Client: The target is a bacterial VWFA domain-containing protein, possibly just one domain of it: MRRLPVYILIDTSTSMRGEPIEAVKVGIMSLIESLNQDPYALETVCLSIITYNAKAEQIVPLTEVYKFHFPEIVAKGRSALGEALMMLTEKVSEEVHKNTPTAKGDWEPLLFILSDGGYSGPIAKPVAEFKKIPFAVVVACAAGEKSHIDVLKKITNDVIQISSIDSASIKSYFKWISSSISTASLKIENSGEYDMTIDTLPPLPNEIKVLRSNNN

The starting design is a nanobody: QVQLQESGGGLVQAGGSLRLSCAASGNISDILNSGWYRQAPGKEREFVAGIPGNGFITYADSVKGRFTISRDNAKNTVYLQMNSLKPEDTAVYYCAVLARSRNSRREARLYWGQGTQVTVSS

Structure prediction before any mutation:
Amino acid sequence: MRRLPVYILIDTSTSMRGEPIEAVKVGIMSLIESLNQDPYALETVCLSIITYNAKAEQIVPLTEVYKFHFPEIVAKGRSALGEALMMLTEKVSEEVHKNTPTAKGDWEPLLFILSDGGYSGPIAKPVAEFKKIPFAVVVACAAGEKSHIDVLKKITNDVIQISSIDSASIKSYFKWISSSISTASLKIENSGEYDMTIDTLPPLPNEIKVLRSNNN
Amino acid sequence: QVQLQESGGGLVQAGGSLRLSCAASGNISDILNSGWYRQAPGKEREFVAGIPGNGFITYADSVKGRFTISRDNAKNTVYLQMNSLKPEDTAVYYCAVLARSRNSRREARLYWGQGTQVTVSS
Repeated sequence: MRRLPVYILIDTSTSMRGEPIEAVKVGIMSLIESLNQDPYALETVCLSIITYNAKAEQIVPLTEVYKFHFPEIVAKGRSALGEALMMLTEKVSEEVHKNTPTAKGDWEPLLFILSDGGYSGPIAKPVAEFKKIPFAVVVACAAGEKSHIDVLKKITNDVIQISSIDSASIKSYFKWISSSISTASLKIENSGEYDMTIDTLPPLPNEIKVLRSNNN
Repeated sequence: QVQLQESGGGLVQAGGSLRLSCAASGNISDILNSGWYRQAPGKEREFVAGIPGNGFITYADSVKGRFTISRDNAKNTVYLQMNSLKPEDTAVYYCAVLARSRNSRREARLYWGQGTQVTVSS
């Protein structure tokens, strides 16, 4: 049975202290509860969580949803986005099963990012290495009205924004992640094919604004 | 070769009770998660209740306080006690089990029962 890998990359810098980081914890817990209630996600989905502040850390290795153990999460330090992308690239390369001559590997992974848009350190090389990984969907959520959206657009075309880093908006993003994963796992089950884009995911909740450029 | 057999469905008046049973048999190594799902005519299949091997029992909001899931490990059977039934509970109820078989101990698989009809008359 082919696995659906899902990576969640979360900014845990100082700007996330207080209400925002508590909302992230609640959002992750709600996400896991929802996935455990979805029979197709239970069978297929593997989830990993990588946090970044002054350092990047994989706090949950790629793990089947029914085995998930809730990790400790602390907001502190600066946002080393480049280090986060390098770790993500390394972990995807190690954990996602590639096709072999005799067996199909995992489905192309999904990536969801929550960032306040701030970053420190160089990003050019980390972005270049990240872009070599074939993700099915990469969604970057900019948290806050004055986020550095231009850096997220270097990572993916699919950038969305929550207007403030308040509890309701963050929780709404995690609920949308859950719905998106469930949609992907159901599509795999129903068709046996996997051609996912942001347009095939559920509608975004009202609290979230799409910043994706439209070509006319 | 894991087989699930549901029983205990039927017709009941609103406010009544039913107890569903789901017996798992076959070449089972271990059971990782068990649950009940339902599908009403014209609707998507939905979660009702789940009982993981070593996690917390969960219920859909629509059945909390009225339904109770339980299991008997000696019989490999999961139960759904349904009290205070409403016409909206009318559906085919499916048992689902996430298990590893003795033939594929590294691979967990989702197994479904055939379904049992529950009809709640007003």

How does it sit?

Consultant: All structures and binding changes here are computed, not measured. Numbering is sequential along each chain, without an antibody scheme. The binder's Leu32 in CDR1 and Leu98 in CDR3 rest on target Tyr66, while its Asn33 meets target Leu42. Framework residues Tyr37, Phe47 and Trp112 cover target Gln37 and Pro39, and CDR3's Leu110 lies against target Pro39 and Glu43.

Client: What does Leu98→Ser + Leu110→Ile do in the binder?

Consultant: Besides the packing of both leucines, Leu110 hydrogen-bonds through its backbone to target Glu43. The pair is predicted to weaken binding greatly. No reliable pose emerges. Small, polar serine may leave the target's Tyr66 ring uncovered, but this trial cannot separate the substitutions.

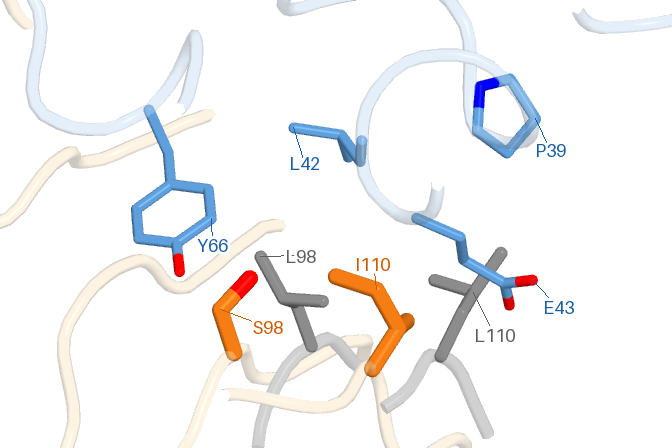
Leu98→Ser + Leu110→Ile near target Pro39, Glu43 and Tyr66, with old side chains gray, new ones orange and target residues blue. These views use one predicted model apiece and draw its polar contacts as dashes; some don't hold up in repeat predictions, and the text doesn't count them.

Client: And Leu110→Tyr alone?

Consultant: This replaces the leucine on target Pro39 and Glu43, and the design ranks about the same, so the start remains the working design. The nanobody sits differently, with Tyr110 against target Phe70 and hydrogen-bonded to the backbone of target Phe68. That says little about tyrosine's fit at the original site.

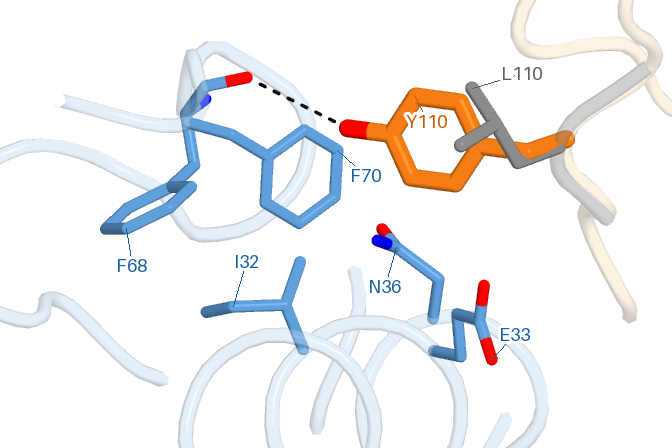
Leu110→Tyr, with the old binder laid onto the new pose, near target Phe68 and Phe70.

Client: What about Glu107→Arg in CDR3?

Consultant: Glu107 only grazes target Met1. The modelled interaction gets stronger, and this becomes the working design. Arginine also just grazes Met1, while binder Leu98 gains contact with target Leu42. A positive charge may suit the target's acidic Glu43 and Glu64, though no direct contact shows that here.

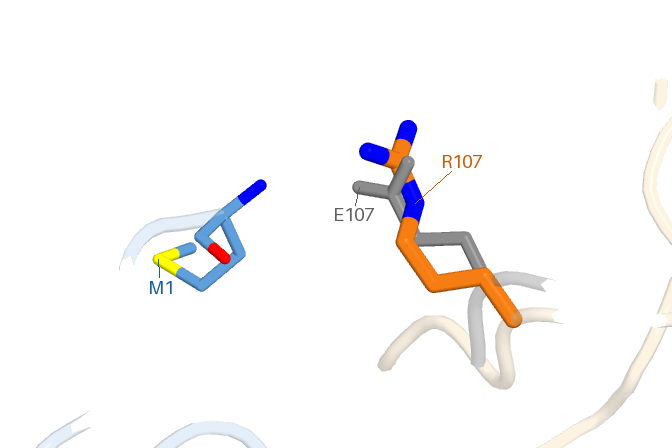
Glu107→Arg beside target Met1.

Client: How does Ala108→Pro fare?

Consultant: This CDR3 alanine leans on target Tyr66. Predicted binding is essentially unchanged, so the substitution is not kept. Proline touches the same ring and apparently adds little in this setting.

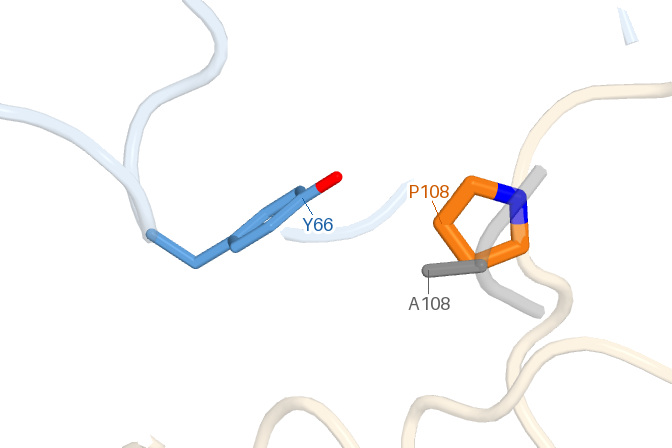
Ala108→Pro beside target Tyr66.

Client: And Leu32→Ile + Ser101→Leu?

Consultant: Binder Leu32 touches target Tyr66, while Ser101 in CDR3 has no consistent partner. Together they are predicted to boost binding, and both are carried forward. The isoleucine stays on Tyr66, Leu101 finds no partner either, and binder Arg107 gains a hydrogen bond to the backbone of target Glu43. The loops may settle differently, but neither substitution can be credited alone.

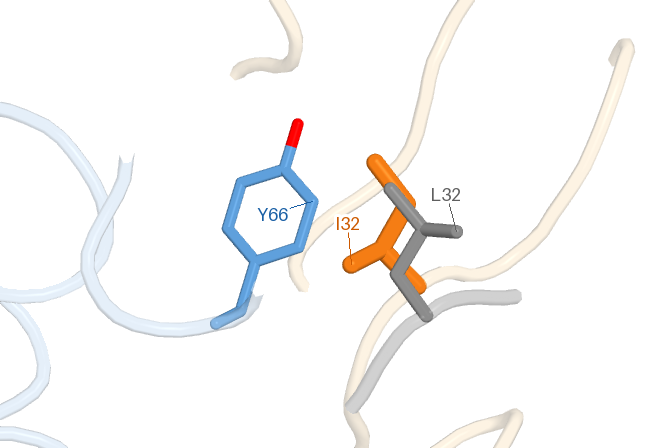
Leu32→Ile beside target Tyr66.

Client: What happens with Leu98→Lys + Arg109→Glu?

Consultant: Leu98 now contacts target Leu42, Glu43 and Tyr66, and Arg109, also in CDR3, forms a salt bridge with that glutamate. This design ranks far worse. It has no dependable pose, but plausibly the lysine buries a charge in a greasy patch while the new glutamate repels target Glu43.

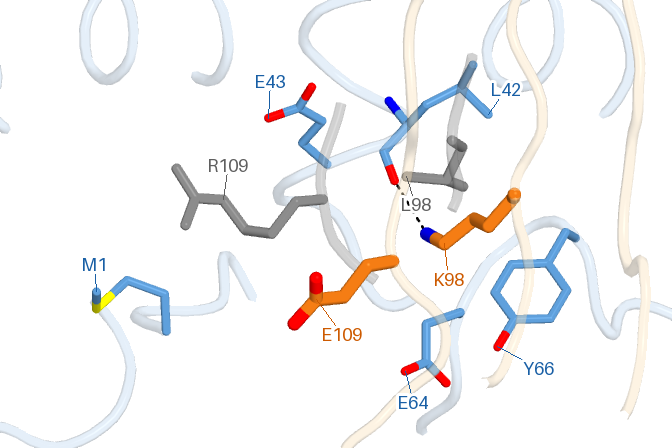
Leu98→Lys + Arg109→Glu near target Leu42, Glu43 and Tyr66.

Client: What about Ala108→Pro + Leu110→Ile?

Consultant: In the working design, Ala108 just brushes target Glu43. Leu110 lies against target Pro39, Tyr40 and Glu43, with its backbone bonded to the glutamate. The pair is predicted to strengthen binding, and both join the working design.

Pro108 meets target Tyr66, and Ile110 keeps Pro39, Glu43 and the backbone bond. Binder Leu98 leaves Glu43, but binder Asn33 and Pro52 now engage target Asn36, and binder Thr58 reaches target Glu33. Proline and a beta-branched residue both restrict the backbone, so a stiffer CDR3 may seat the other loops better. Proline alone made no difference earlier, but the background has changed, so isoleucine's share is uncertain.

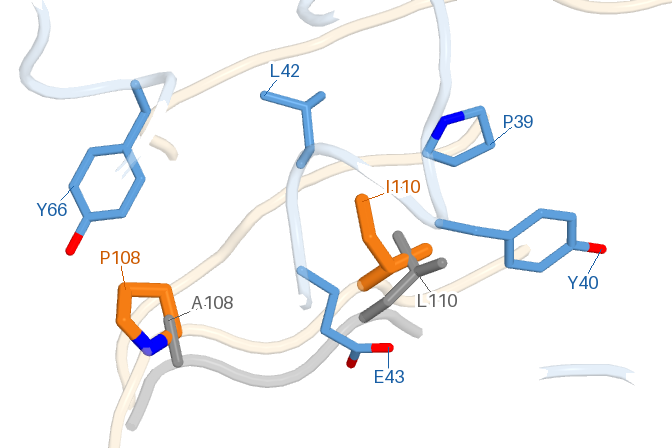
Ala108→Pro + Leu110→Ile near target Pro39, Glu43 and Tyr66.

Client: And the binder's Ile32→Val + Thr58→Trp?

Consultant: The isoleucine sits on target Tyr66. Thr58, in CDR2, touches target Glu33 and hydrogen-bonds to target Gln37. By the model, this variant is less likely to bind. Valine keeps Tyr66, and tryptophan spreads over target Ile32, Glu33 and Asn36 without the Gln37 bond. Binder Asn33 loses its bond to Asn36, Pro52 its contact there, and Arg107 its bond to target Glu43. The bulky ring may displace its neighbours, although valine could contribute.

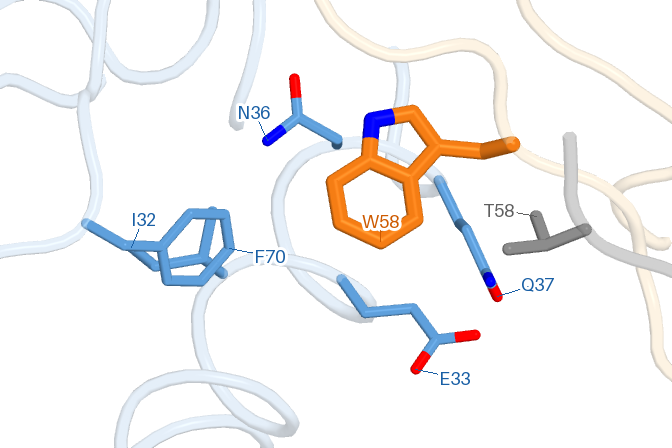
Thr58→Trp near target Ile32, Glu33, Asn36 and Gln37.

Client: What does Pro52→Tyr do?

Consultant: This CDR2 proline rests on target Asn36. The modelled interaction gets weaker. Tyrosine touches the same residue, so the contacts do not explain it; perhaps proline helps shape the loop.

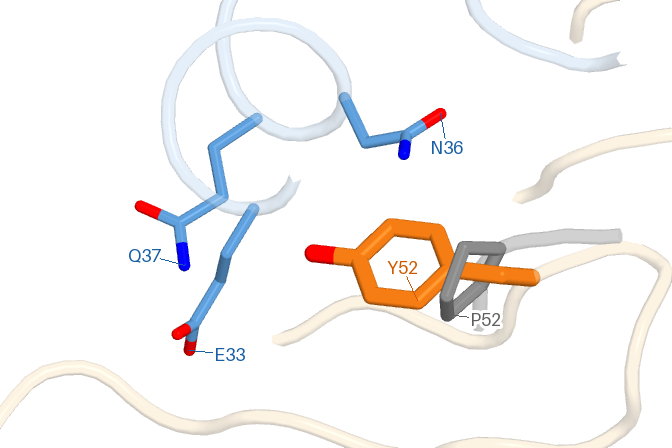
Pro52→Tyr near target Glu33, Asn36 and Gln37.

Client: And Leu98→Ser by itself?

Consultant: Leu98 lies against target Tyr66. Serine is predicted to diminish binding sharply, and no trustworthy pose remains. This isolates position 98. Together with the lysine trial, it suggests that the aromatic ring needs a nonpolar partner here.

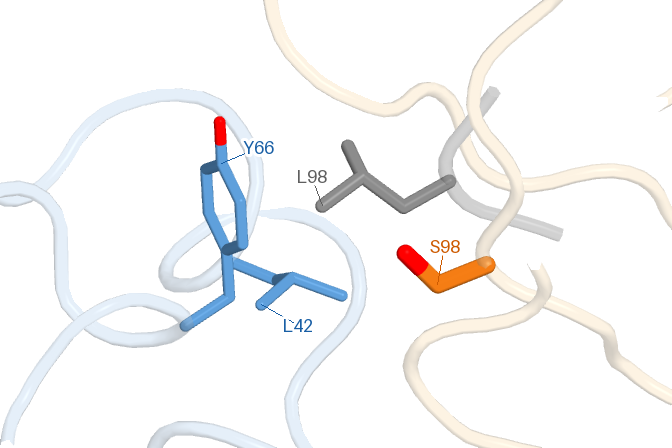
Leu98→Ser near target Leu42 and Tyr66.

Client: How about Asn33→Leu + Asn54→Ser?

Consultant: Both binder asparagines hydrogen-bond to target Asn36, and Asn33 also touches target Leu42. Asn54, in CDR2, rests on target Tyr66 and bonds to the target backbone at Val65, Tyr66 and Phe68. The pair ranks worse. Leu33 keeps only Leu42, Ser54 has no lasting contact, and binder Pro52 and Thr58 lose packing. Leucine's side chain cannot hydrogen-bond and serine is probably too short, so either could undo this polar network.

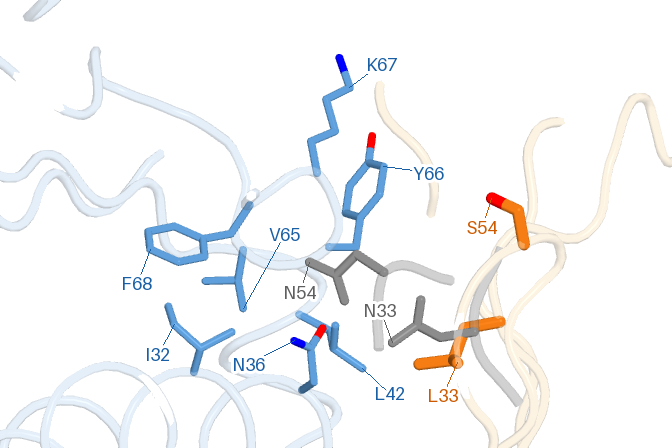
Asn33→Leu + Asn54→Ser near target Asn36, Leu42, Val65, Tyr66 and Phe68.

Client: What about Asn54→Leu + Arg107→Val?

Consultant: Asn54 holds that same network. Arg107 now forms a salt bridge with target Glu64, bonds to the backbone of target Glu43, and lies against target Arg3 despite their like charges. These substitutions are predicted to weaken binding. Leu54 shifts to target Lys67 and His69, and Val107 makes no stable contact. Both remove polar interactions, which probably accounts for the loss, in unknown shares.

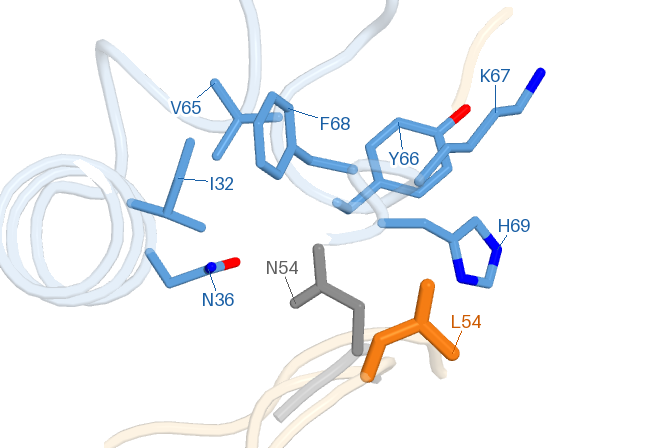
Asn54→Leu near target Asn36, Tyr66, Lys67 and His69.

Client: And Asn54→Trp?

Consultant: The asparagine links target Asn36 with the backbone around target Tyr66. With tryptophan, the modelled interaction gets weaker. The ring lies on target His69 and Phe70 and hydrogen-bonds to the histidine, but the original bonds are gone. As the serine and leucine variants also suggest, a compact amide that both donates and accepts hydrogen bonds seems to fit best.

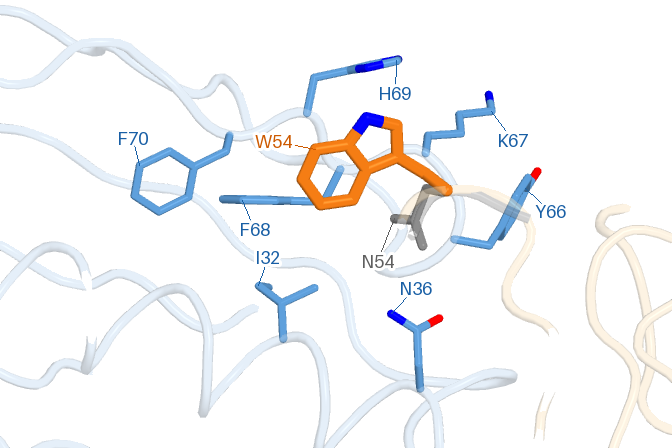
Asn54→Trp near target Asn36, His69 and Phe70.

Client: What does Arg107→Ser + Ile110→Tyr do?

Consultant: Arg107 engages target Arg3, Glu43 and Glu64, while Ile110 covers target Pro39 and bonds through its backbone to Glu43. The model makes this variant far less likely to bind. Ser107 loses touch with the target, Tyr110 meets target Pro39 and Leu42 without the backbone bond, and binder Asn33 loses its contacts. Both positions let go of Glu43, which may loosen CDR3 and unsettle CDR1.

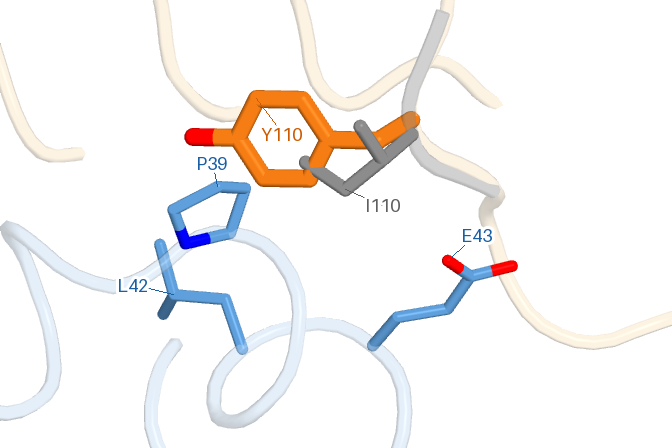
Ile110→Tyr near target Pro39, Leu42 and Glu43.

Client: And Pro52→Gly + Thr58→Leu?

Consultant: Pro52 contacts target Asn36, and Thr58 contacts target Glu33 and Gln37. The pair is predicted to diminish binding. Glycine has no regular contact, leucine keeps Glu33 without the Gln37 hydrogen bond, and binder Asn33 loses its bond to Asn36. A more flexible loop, the missing hydroxyl or both could be responsible.

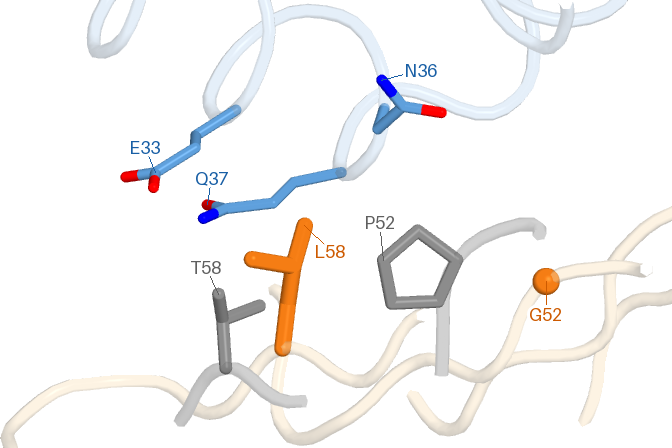
Pro52→Gly + Thr58→Leu near target Glu33, Asn36 and Gln37.

Client: Which design comes out best overall?

Consultant: The working design with Leu32→Ile + Ser101→Leu + Glu107→Arg + Ala108→Pro + Leu110→Ile ranks far better than the start, and its interface is predicted with confidence. Its sequence is: QVQLQESGGGLVQAGGSLRLSCAASGNISDIINSGWYRQAPGKEREFVAGIPGNGFITYADSVKGRFTISRDNAKNTVYLQMNSLKPEDTAVYYCAVLARLRNSRRRPRIYWGQGTQVTVSS

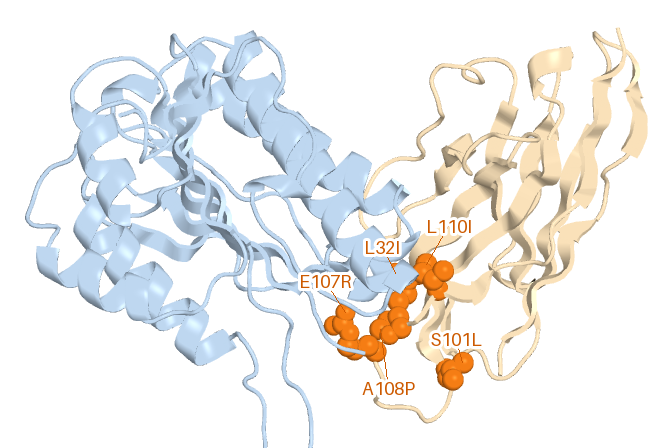
The whole final complex, with the target pale blue, the binder pale orange and side chains that differ from the start as orange spheres.

Client: So what does this target want from a binder?

Consultant: The predictions favor nonpolar cover for target Tyr66, supplied by binder Ile32, Pro108 and, on the clearest evidence, Leu98. Around target Gln37 and Pro39, the framework aromatics Tyr37, Phe47 and Trp112 provide a base, though no trial varies them.

Near target Glu43 and Glu64, they favor positive side chains at binder positions 107 and 109, with an aliphatic residue at 110 whose backbone can bond to Glu43. Around target Asn36, Gln37 and the backbone from Val65 to Phe68, they favor the binder's small hydrogen-bonding residues Asn33, Asn54 and Thr58, supported by Pro52.

They argue against serine at binder position 98 and large aromatics at 52 or 54. Less certainly, since the evidence comes from paired substitutions, they also disfavor a charge at 98, an acid at 109, losing the arginine at 107, and trading the hydrogen bonds at 33 or 58 for hydrophobic bulk.